The target was a cytidylate kinase-like family protein from Lachnospiraceae.

Target sequence: MYDYIAIERTYGSGGHKIAEQLAKRLNYRLYDRSVVVETCKRMGLDYDVVSGMDEQNPVKTFFNAPGDNPSMEEKIYNTQVSIIKEAAEQPGCIFVGRGASEILKDKKILKVFITARDSYRRDRAKNVEKIEEAKIDETMKKFDKKREKFFSTHVNGGKWGSIEYFDLIIDSSEISEDGAVAMLEALAKA

Starting minibinder sequence: DESKILFELPDGSIISLEELYDLLDGGDPEKYTKEQLKSIEKIAMALGIDDESAMSNIINAIN

Modelled complex:
């Protein structure tokens, strides 16, 4: 039985869609949009927080802090670490990305990597996500590199997509998105 | 409340998290300049909003 599931994925593998469907099947909370909202509140980006101070300057923006864009990303990550740990005080959580498997390494957390063949991912980008064909290869590279770099930066000793780190690696081009959901549901309940 | 979470873009304009999600959910990107869209993409990715269905609208609108 796994009360916690961390999902990492390559671009165009359907990993987020699989996570959404799995959350519904298990009646688990999918930590996605609510983490973003809570991050923004804790960083003081909420209008109600600044209403008594200066409504004309409701944010220190990502773009106006001198030389500070990497620092902003670190502040976001550290805030999200706290949110993820608090969420995991209750069972029944699915996390997509953000190195949740490292954050919750003291829990029994299922570590899943979802990928697919390049031709499948390109086809999904074109026909499902409607990415303009000329932009597909650059989009796949950009997202995969950013996801891999995020993972290597925050997951000590783990390699993105490696069998040494992940409990399960799924090729969604072979077993389908529905097959992946069914397999993960069975494993989480085992 | 997403409508109360605000981001200032480099050109001084303001976008709420609600407006950001409306764009990601299929809203009209022509409401924004290409420079605004690049800034919105950067905000979204920094927050961890990078799933394929959410980002396609912005990706197609930026050269």
């Amino acid at each position: 039985m796994y009360d916690y599931i961390a999902i990492e994925r390559t671009y165009g593998s359907g990993g987020h869609k699989i996570a959404e469907q799995l959350a519904k099947r298990l009646n688990y909370r999918l930590y996605d949009r609510s983490v973003v909202v809570e991050t923004c509140k804790r960083m003081g980006l909420d209008y109600d927080v600044v209403s008594g101070m200066d409504e004309q300057n409701p944010v220190k923006t990502f773009f106006n802090a001198p030389g500070d864009n990497p620092s902003m990303e670190e502040k976001i990550y550290n805030t999200q670490v706290s949110i993820i740990k608090e969420a995991a005080e209750q069972p029944g959580c699915i996390f997509v990305g953000r190195g949740a498997s490292e954050i919750l390494k003291d829990k029994k957390i299922l570590k899943v990597f979802i990928t697919a063949r390049d031709s499948y991912r390109r086809d999904r980008a074109k026909n499902v996500e409607k990415i303009e064909e000329a932009k597909i290869d650059e989009t796949m590279k950009k997202f995969d590199k950013k996801r891999e770099k995020f993972f290597s930066t925050h997951v000590n000793g783990g390699k993105w997509g490696s069998i040494e780190y992940f409990d399960l690696i799924i090729d969604s081009s072979e077993i389908s998105e529905d097959g992946a959901v069914a397999m993960l549901e069975a494993l989480a309940k085992a | 409340d997403e409508s109360k979470i605000l981001f200032e873009l480099p050109d001084g304009s303001i976008i709420s998290l609600e407006e950001l999600y409306d764009l990601l959910d299929g809203g009209d990107p022509e409401k924004y300049t290409k420079e605004q869209l690049k800034s919105i993409e950067k905000i979204a990715m920094a927050l961890g909003i990078d799933d394929e269905s959410a980002m396609s609208n912005i990706i197609n609108a930026i050269n």

All structures and binding effects described here were predicted by computation and are not experimental findings.

## Round 1: Position 46

The first mutation put serine in place of Ala46, in the binder's second helix, where alanine only grazed the target's Phe62, Glu73, Ile76 and Arg98. It could be thought of as neutral for predicted binding, and the starting design remained the template. Serine formed a hydrogen bond with Glu73, but the loss of two contacts elsewhere may have offset it.

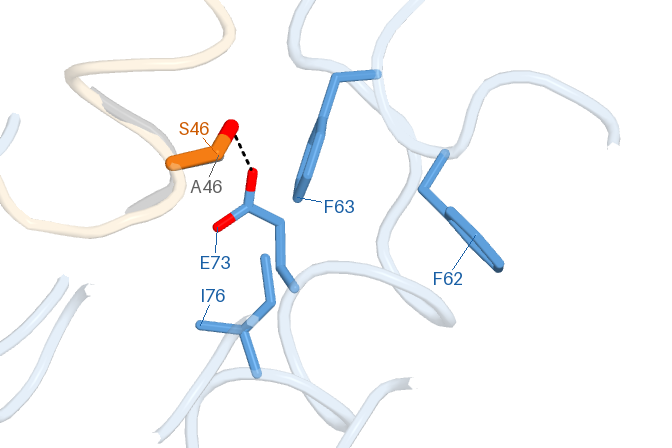
Serine in place of Ala46 near the target's Phe62, Phe63, Glu73 and Ile76, with the old side chain gray, the new one orange and target residues blue. Here and below, any dashes link polar atoms that lie close in one sampled model; the text goes by what most predictions agree on, which may be fewer bonds.

## Round 2: Position 52

Aspartate was tried in place of Glu52, in a binder loop. The glutamate lay against the target's Tyr11, Gly12 and Glu129, hydrogen-bonded to the Gly12 backbone and formed a salt bridge with Arg147. The variant outperformed the template in the predictions and replaced it.

Aspartate kept the hydrogen bond and salt bridge with a side chain one carbon shorter. A less flexible acid may cost less to hold in position, but the contacts did not explain the gain: Asp52 sat close to the like charge of Glu129, and a few contacts elsewhere disappeared.

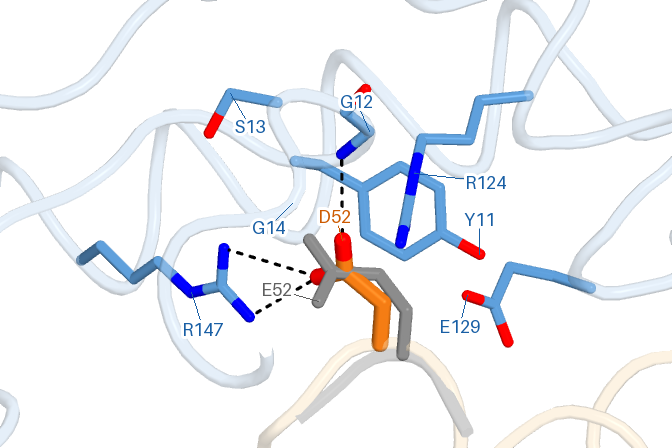
Aspartate in place of Glu52, with the target's Tyr11, Gly12, Glu129 and Arg147.

## Round 3: Position 21

Phenylalanine went in place of Tyr21, which rested on the target's Arg33 from the binder's first helix. The mutation left predicted affinity about the same and was not kept. The ring now reached the target's Val36 and Val37 as well, but the binder's Glu2 and Lys4 lost their salt bridges, possibly cancelling any benefit.

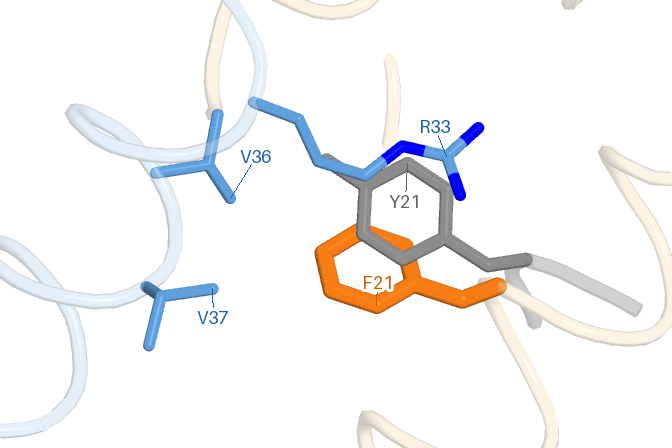
Phenylalanine in place of Tyr21, with the target's Arg33, Val36 and Val37.

## Round 4: Position 9

Serine was put in place of Leu9, a residue of the binder's first strand that only brushed the target's Phe63. The mutant was classed as reducing predicted affinity and was discarded. Serine made no lasting contact with the target. Since leucine had made so little, its hydrophobic bulk may have served mainly to support the binder's own fold.

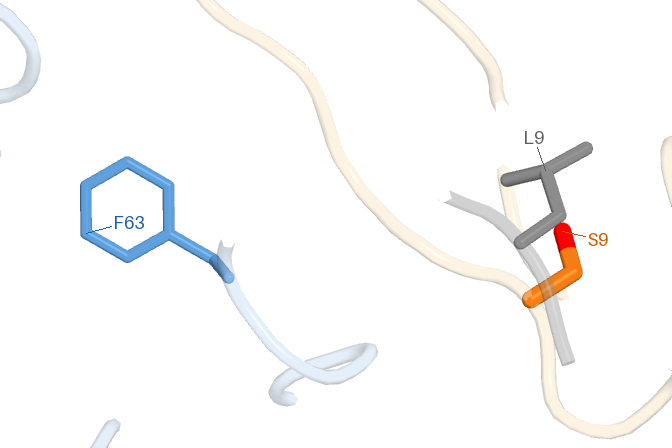
Serine in place of Leu9, near the target's Phe63.

## Round 5: Position 55

Alanine was tested in place of Met55, which leaned on the target's Phe143 from the binder's third helix. This amounted to a neutral change in modelled binding, and the template stood. Alanine still touched Phe143, suggesting that a methyl group sufficed here.

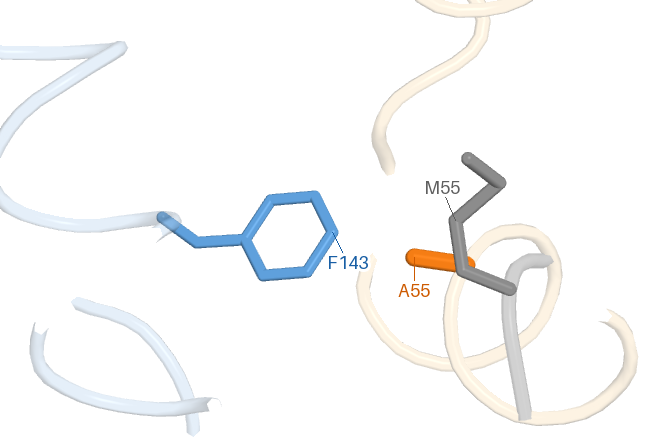
Alanine in place of Met55, beside the target's Phe143.

## Round 6: Position 45

The next mutation placed tryptophan in place of Met45, in the binder's second helix, where methionine lay against the target's Phe143 and Lys146. The variant was predicted to outperform the template and became the new one, carrying Asp52 with it.

Tryptophan met the same two partners, and the binder's Asn60 gained a contact with the target's Glu132. The broad, rigid indole probably covered the phenylalanine ring and the lysine's hydrocarbon chain more fully than a slender methionine could.

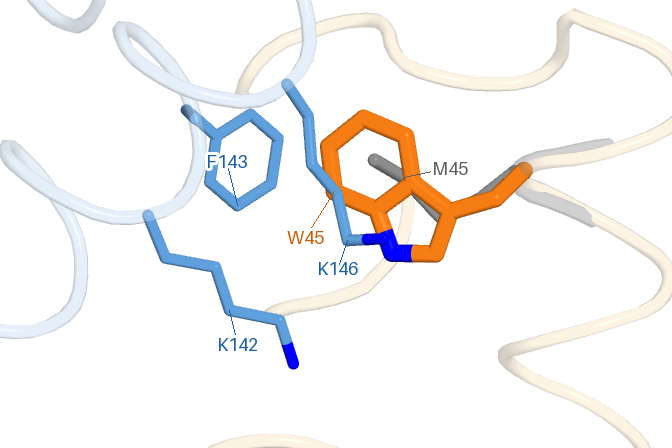
Tryptophan in place of Met45, with the target's Lys142, Phe143 and Lys146.

## Round 7: Position 14

Glutamate was introduced in place of Ile14, in the binder's second strand, which had no stable contact with the target. The mutation spared predicted affinity but was not adopted. Glutamate also stayed clear of the target, which probably explained why the added charge was tolerated.

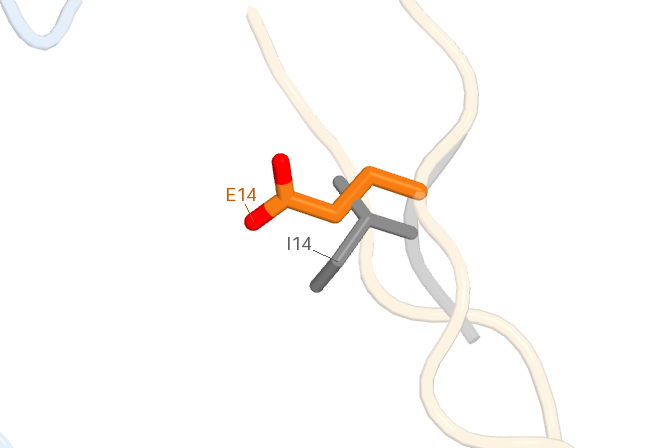
Glutamate in place of Ile14, with no target residue near enough to be drawn.

## Round 8: Position 17

Asparagine was tried in place of Leu17, which nestled against the target's Val36 and Val37 from the binder's first helix. The predictions classed this mutant as affinity-reducing, and it was dropped. Asparagine touched the target's Cys40 instead of the valines, and the binder's Glu2 lost its hold on Arg33 and Val37. A polar amide was probably a poor match for this hydrophobic patch.

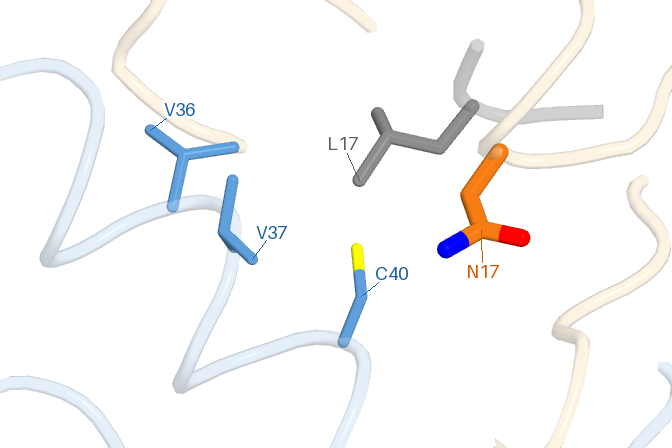
Asparagine in place of Leu17, with the target's Val36, Val37 and Cys40.

## Round 9: Position 49

Leucine went in place of Ile49, a binder loop residue in contact with the target's Val36. The exchange was best regarded as neutral for computed binding, leaving the template unchanged. Leucine kept that contact, although the binder's Glu2 came away from the target. Either branched hydrocarbon appeared to suit the site.

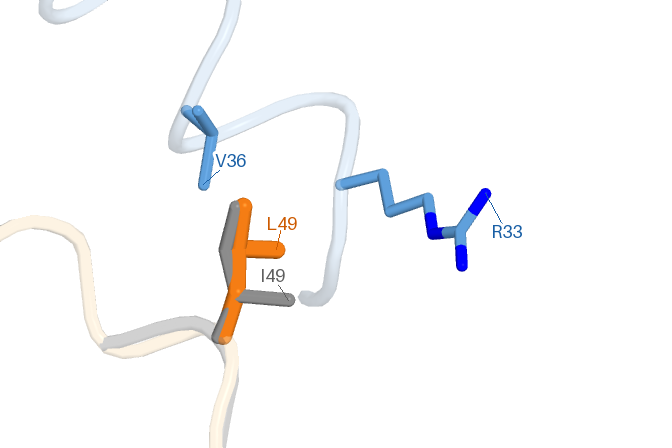
Leucine in place of Ile49, with the target's Arg33 and Val36.

## Round 10: Position 7

Tyrosine was put in place of Phe7, whose ring extended from the binder's first strand onto the target's Phe62. The variant fell far below the template in predicted binding and was rejected. The ring now lay against Phe63 instead. The added hydroxyl may have been too bulky or too polar for these hydrophobic surroundings, displacing the ring.

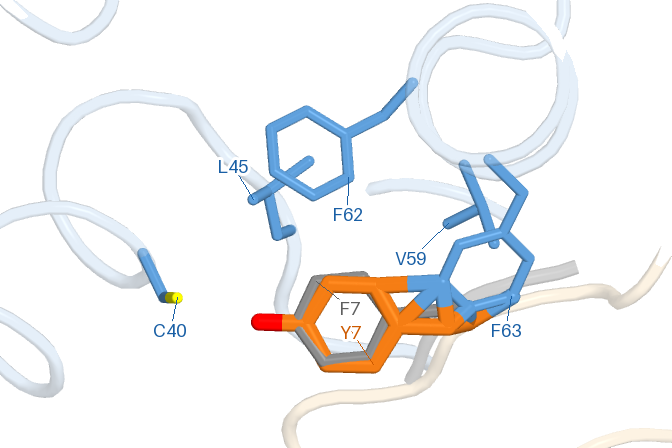
Tyrosine in place of Phe7, with the target's Cys40, Leu45, Val59, Phe62 and Phe63.

## Round 11: Position 56

Lysine was tested in place of Ser56, in the binder's third helix, which hydrogen-bonded to the backbone of the target's Glu129. The mutation had little effect on predicted affinity and was not retained. Lysine only skimmed Glu129 and Ile131, while the binder's Asp1 gained a salt bridge with the target's Lys41. The serine's hydrogen bond seemed dispensable.

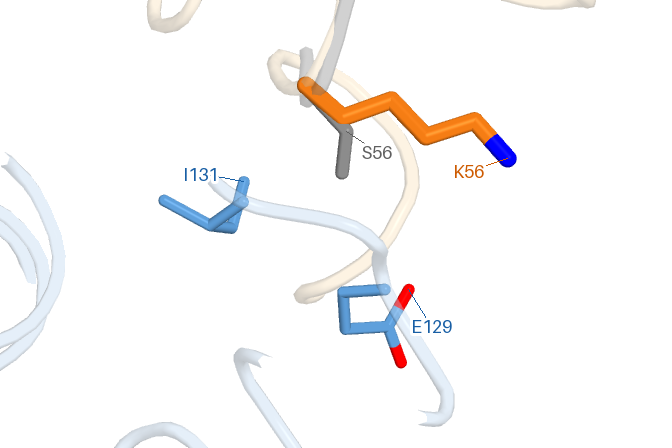
Lysine in place of Ser56, near the target's Glu129 and Ile131.

## Round 12: Position 50

Leucine was introduced in place of Asp50, a binder loop residue that formed salt bridges with the target's Arg9 and Arg147, and whose backbone also hydrogen-bonded to Arg147. The mutant fell into the affinity-reducing class in the modelling and was set aside.

The backbone at Leu50 hydrogen-bonded to both arginines, but the salt bridges were gone. Leaving two positive side chains without their acidic partner was the likely cost.

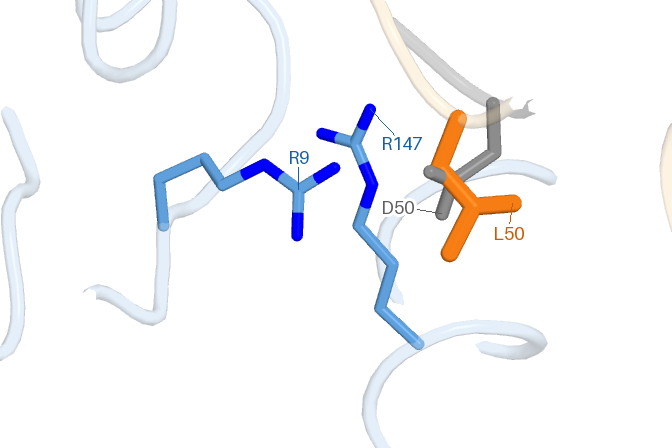
Leucine in place of Asp50, with the target's Arg9 and Arg147.

## Round 13: Position 2

Lysine went in place of Glu2, near the binder's amino terminus, where glutamate paired with the target's Arg33 and touched Val37. The charge reversal counted as neutral for predicted binding, and the template stayed. Lysine kept the Val37 contact but not the salt bridge. The binder's Asp51 now paired with Arg33, which may have compensated.

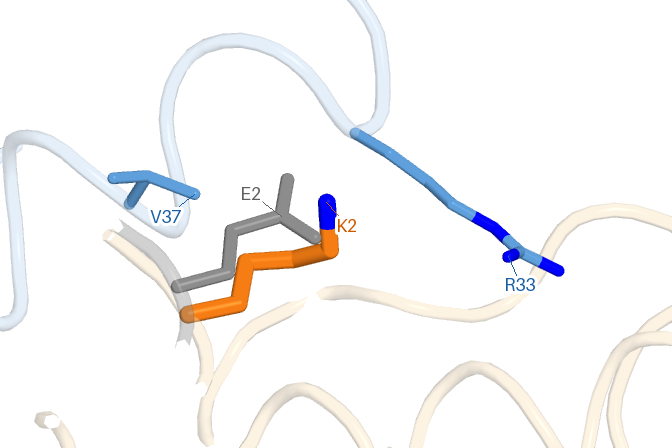
Lysine in place of Glu2, with the target's Arg33 and Val37.

## Round 14: Position 10

Glycine was tried in place of Pro10, a binder loop residue in slight contact with the target's Phe63. The variant roughly matched the template in the predictions and did not replace it. Glycine only grazed the target's Asn64, so neither residue appeared to add much to the interface.

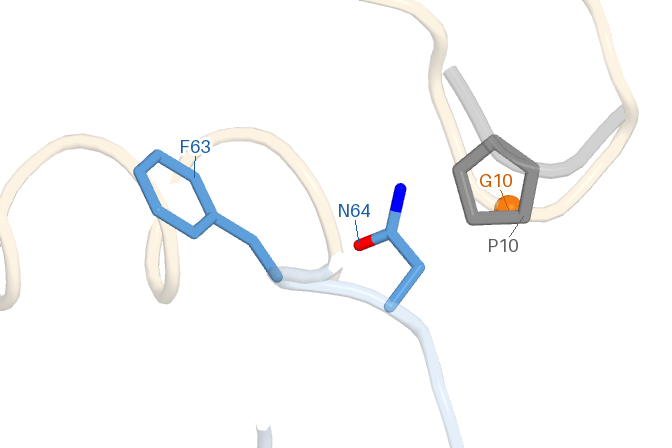
Glycine in place of Pro10, near the target's Phe63 and Asn64.

## Round 15: Position 53

Alanine was put in place of Ser53, a binder loop residue whose backbone hydrogen-bonded to the target's Glu129. The mutation preserved modelled affinity and was not carried forward. Alanine made the same bond, as might be expected of an interaction that did not use the side chain.

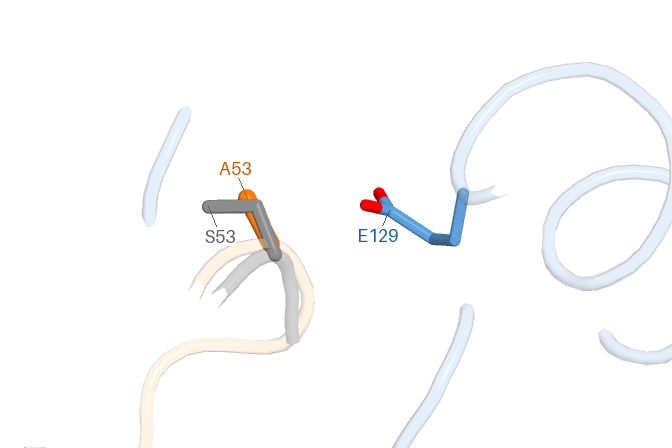
Alanine in place of Ser53, beside the target's Glu129.

## Round 16: Position 46

Isoleucine was tested in place of Ala46, whose backbone in the current template hydrogen-bonded to the target's Arg98. The mutant was classed as neutral for predicted affinity, and alanine stayed. Isoleucine rested on the target's Glu73 but lacked the Arg98 bond. Together with the earlier serine, this suggested a position that accepted varied side chains without rewarding them.

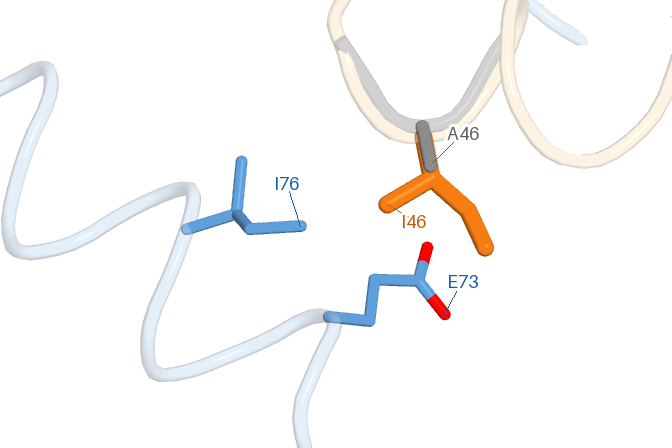
Isoleucine in place of Ala46, with the target's Glu73 and Ile76.

## Round 17: Position 63

Glutamine went in place of Asn63, the binder's carboxy-terminal residue, which made only glancing contact with the target's Lys135. The change could be viewed as neutral for expected binding and was not kept. Glutamine lay against Lys135 and hydrogen-bonded to it through its own backbone, but contacts at a presumably mobile chain end may have counted for little.

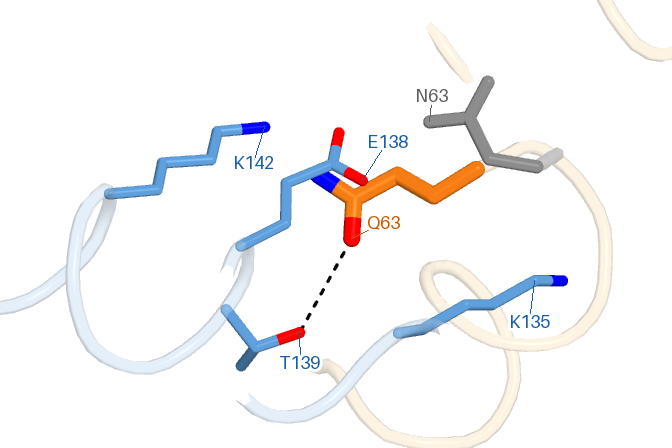
Glutamine in place of Asn63, with the target's Lys135, Glu138, Thr139 and Lys142.

## Round 18: Position 7

Histidine was introduced in place of Phe7, the binder residue resting on the target's Phe62. The variant underperformed the template in predicted binding and was discarded, though it fell less than the tyrosine variant had. Histidine still reached Phe62, so the contact alone was not enough. Both replacements added polarity, suggesting that the site favored a wholly nonpolar ring.

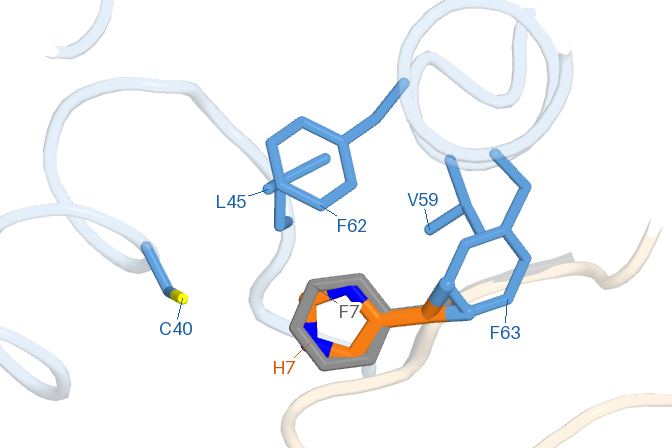
Histidine in place of Phe7, with the target's Cys40, Leu45, Val59, Phe62 and Phe63.

## The resulting design

The best design carried tryptophan in place of Met45 and aspartate in place of Glu52. It was predicted to bind far better than the starting design, with a confidently modelled interface.

Final sequence: DESKILFELPDGSIISLEELYDLLDGGDPEKYTKEQLKSIEKIAWALGIDDDSAMSNIINAIN

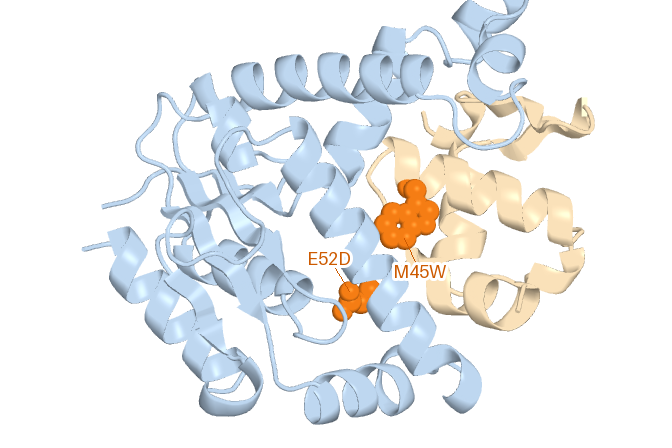
The final complex, with the target pale blue, the binder pale orange and the side chains that differ from the start as orange spheres.

## What the target favored

The predictions favored hydrophobic side chains at three sites: phenylalanine at binder position 7 against the target's Phe62, leucine at 17 against Val36 and Val37, and tryptophan at 45 against Phe143 and Lys146. Leucine was also preferred at binder position 9, perhaps for the fold. For the target's arginines, they favored acids in the binder loop: Asp50 pairing with Arg9 and Arg147, and aspartate rather than glutamate at 52, pairing with Arg147 and bonding to the Gly12 backbone.

Binder positions 2, 10, 14, 21, 46, 49, 53, 55, 56 and 63 tolerated the mutations tried, and extra contacts there brought no clear predicted gain. The changes to avoid, according to the predictions, were polar replacements at binder positions 7, 9 and 17, above all tyrosine at 7, and loss of the negative charge at 50.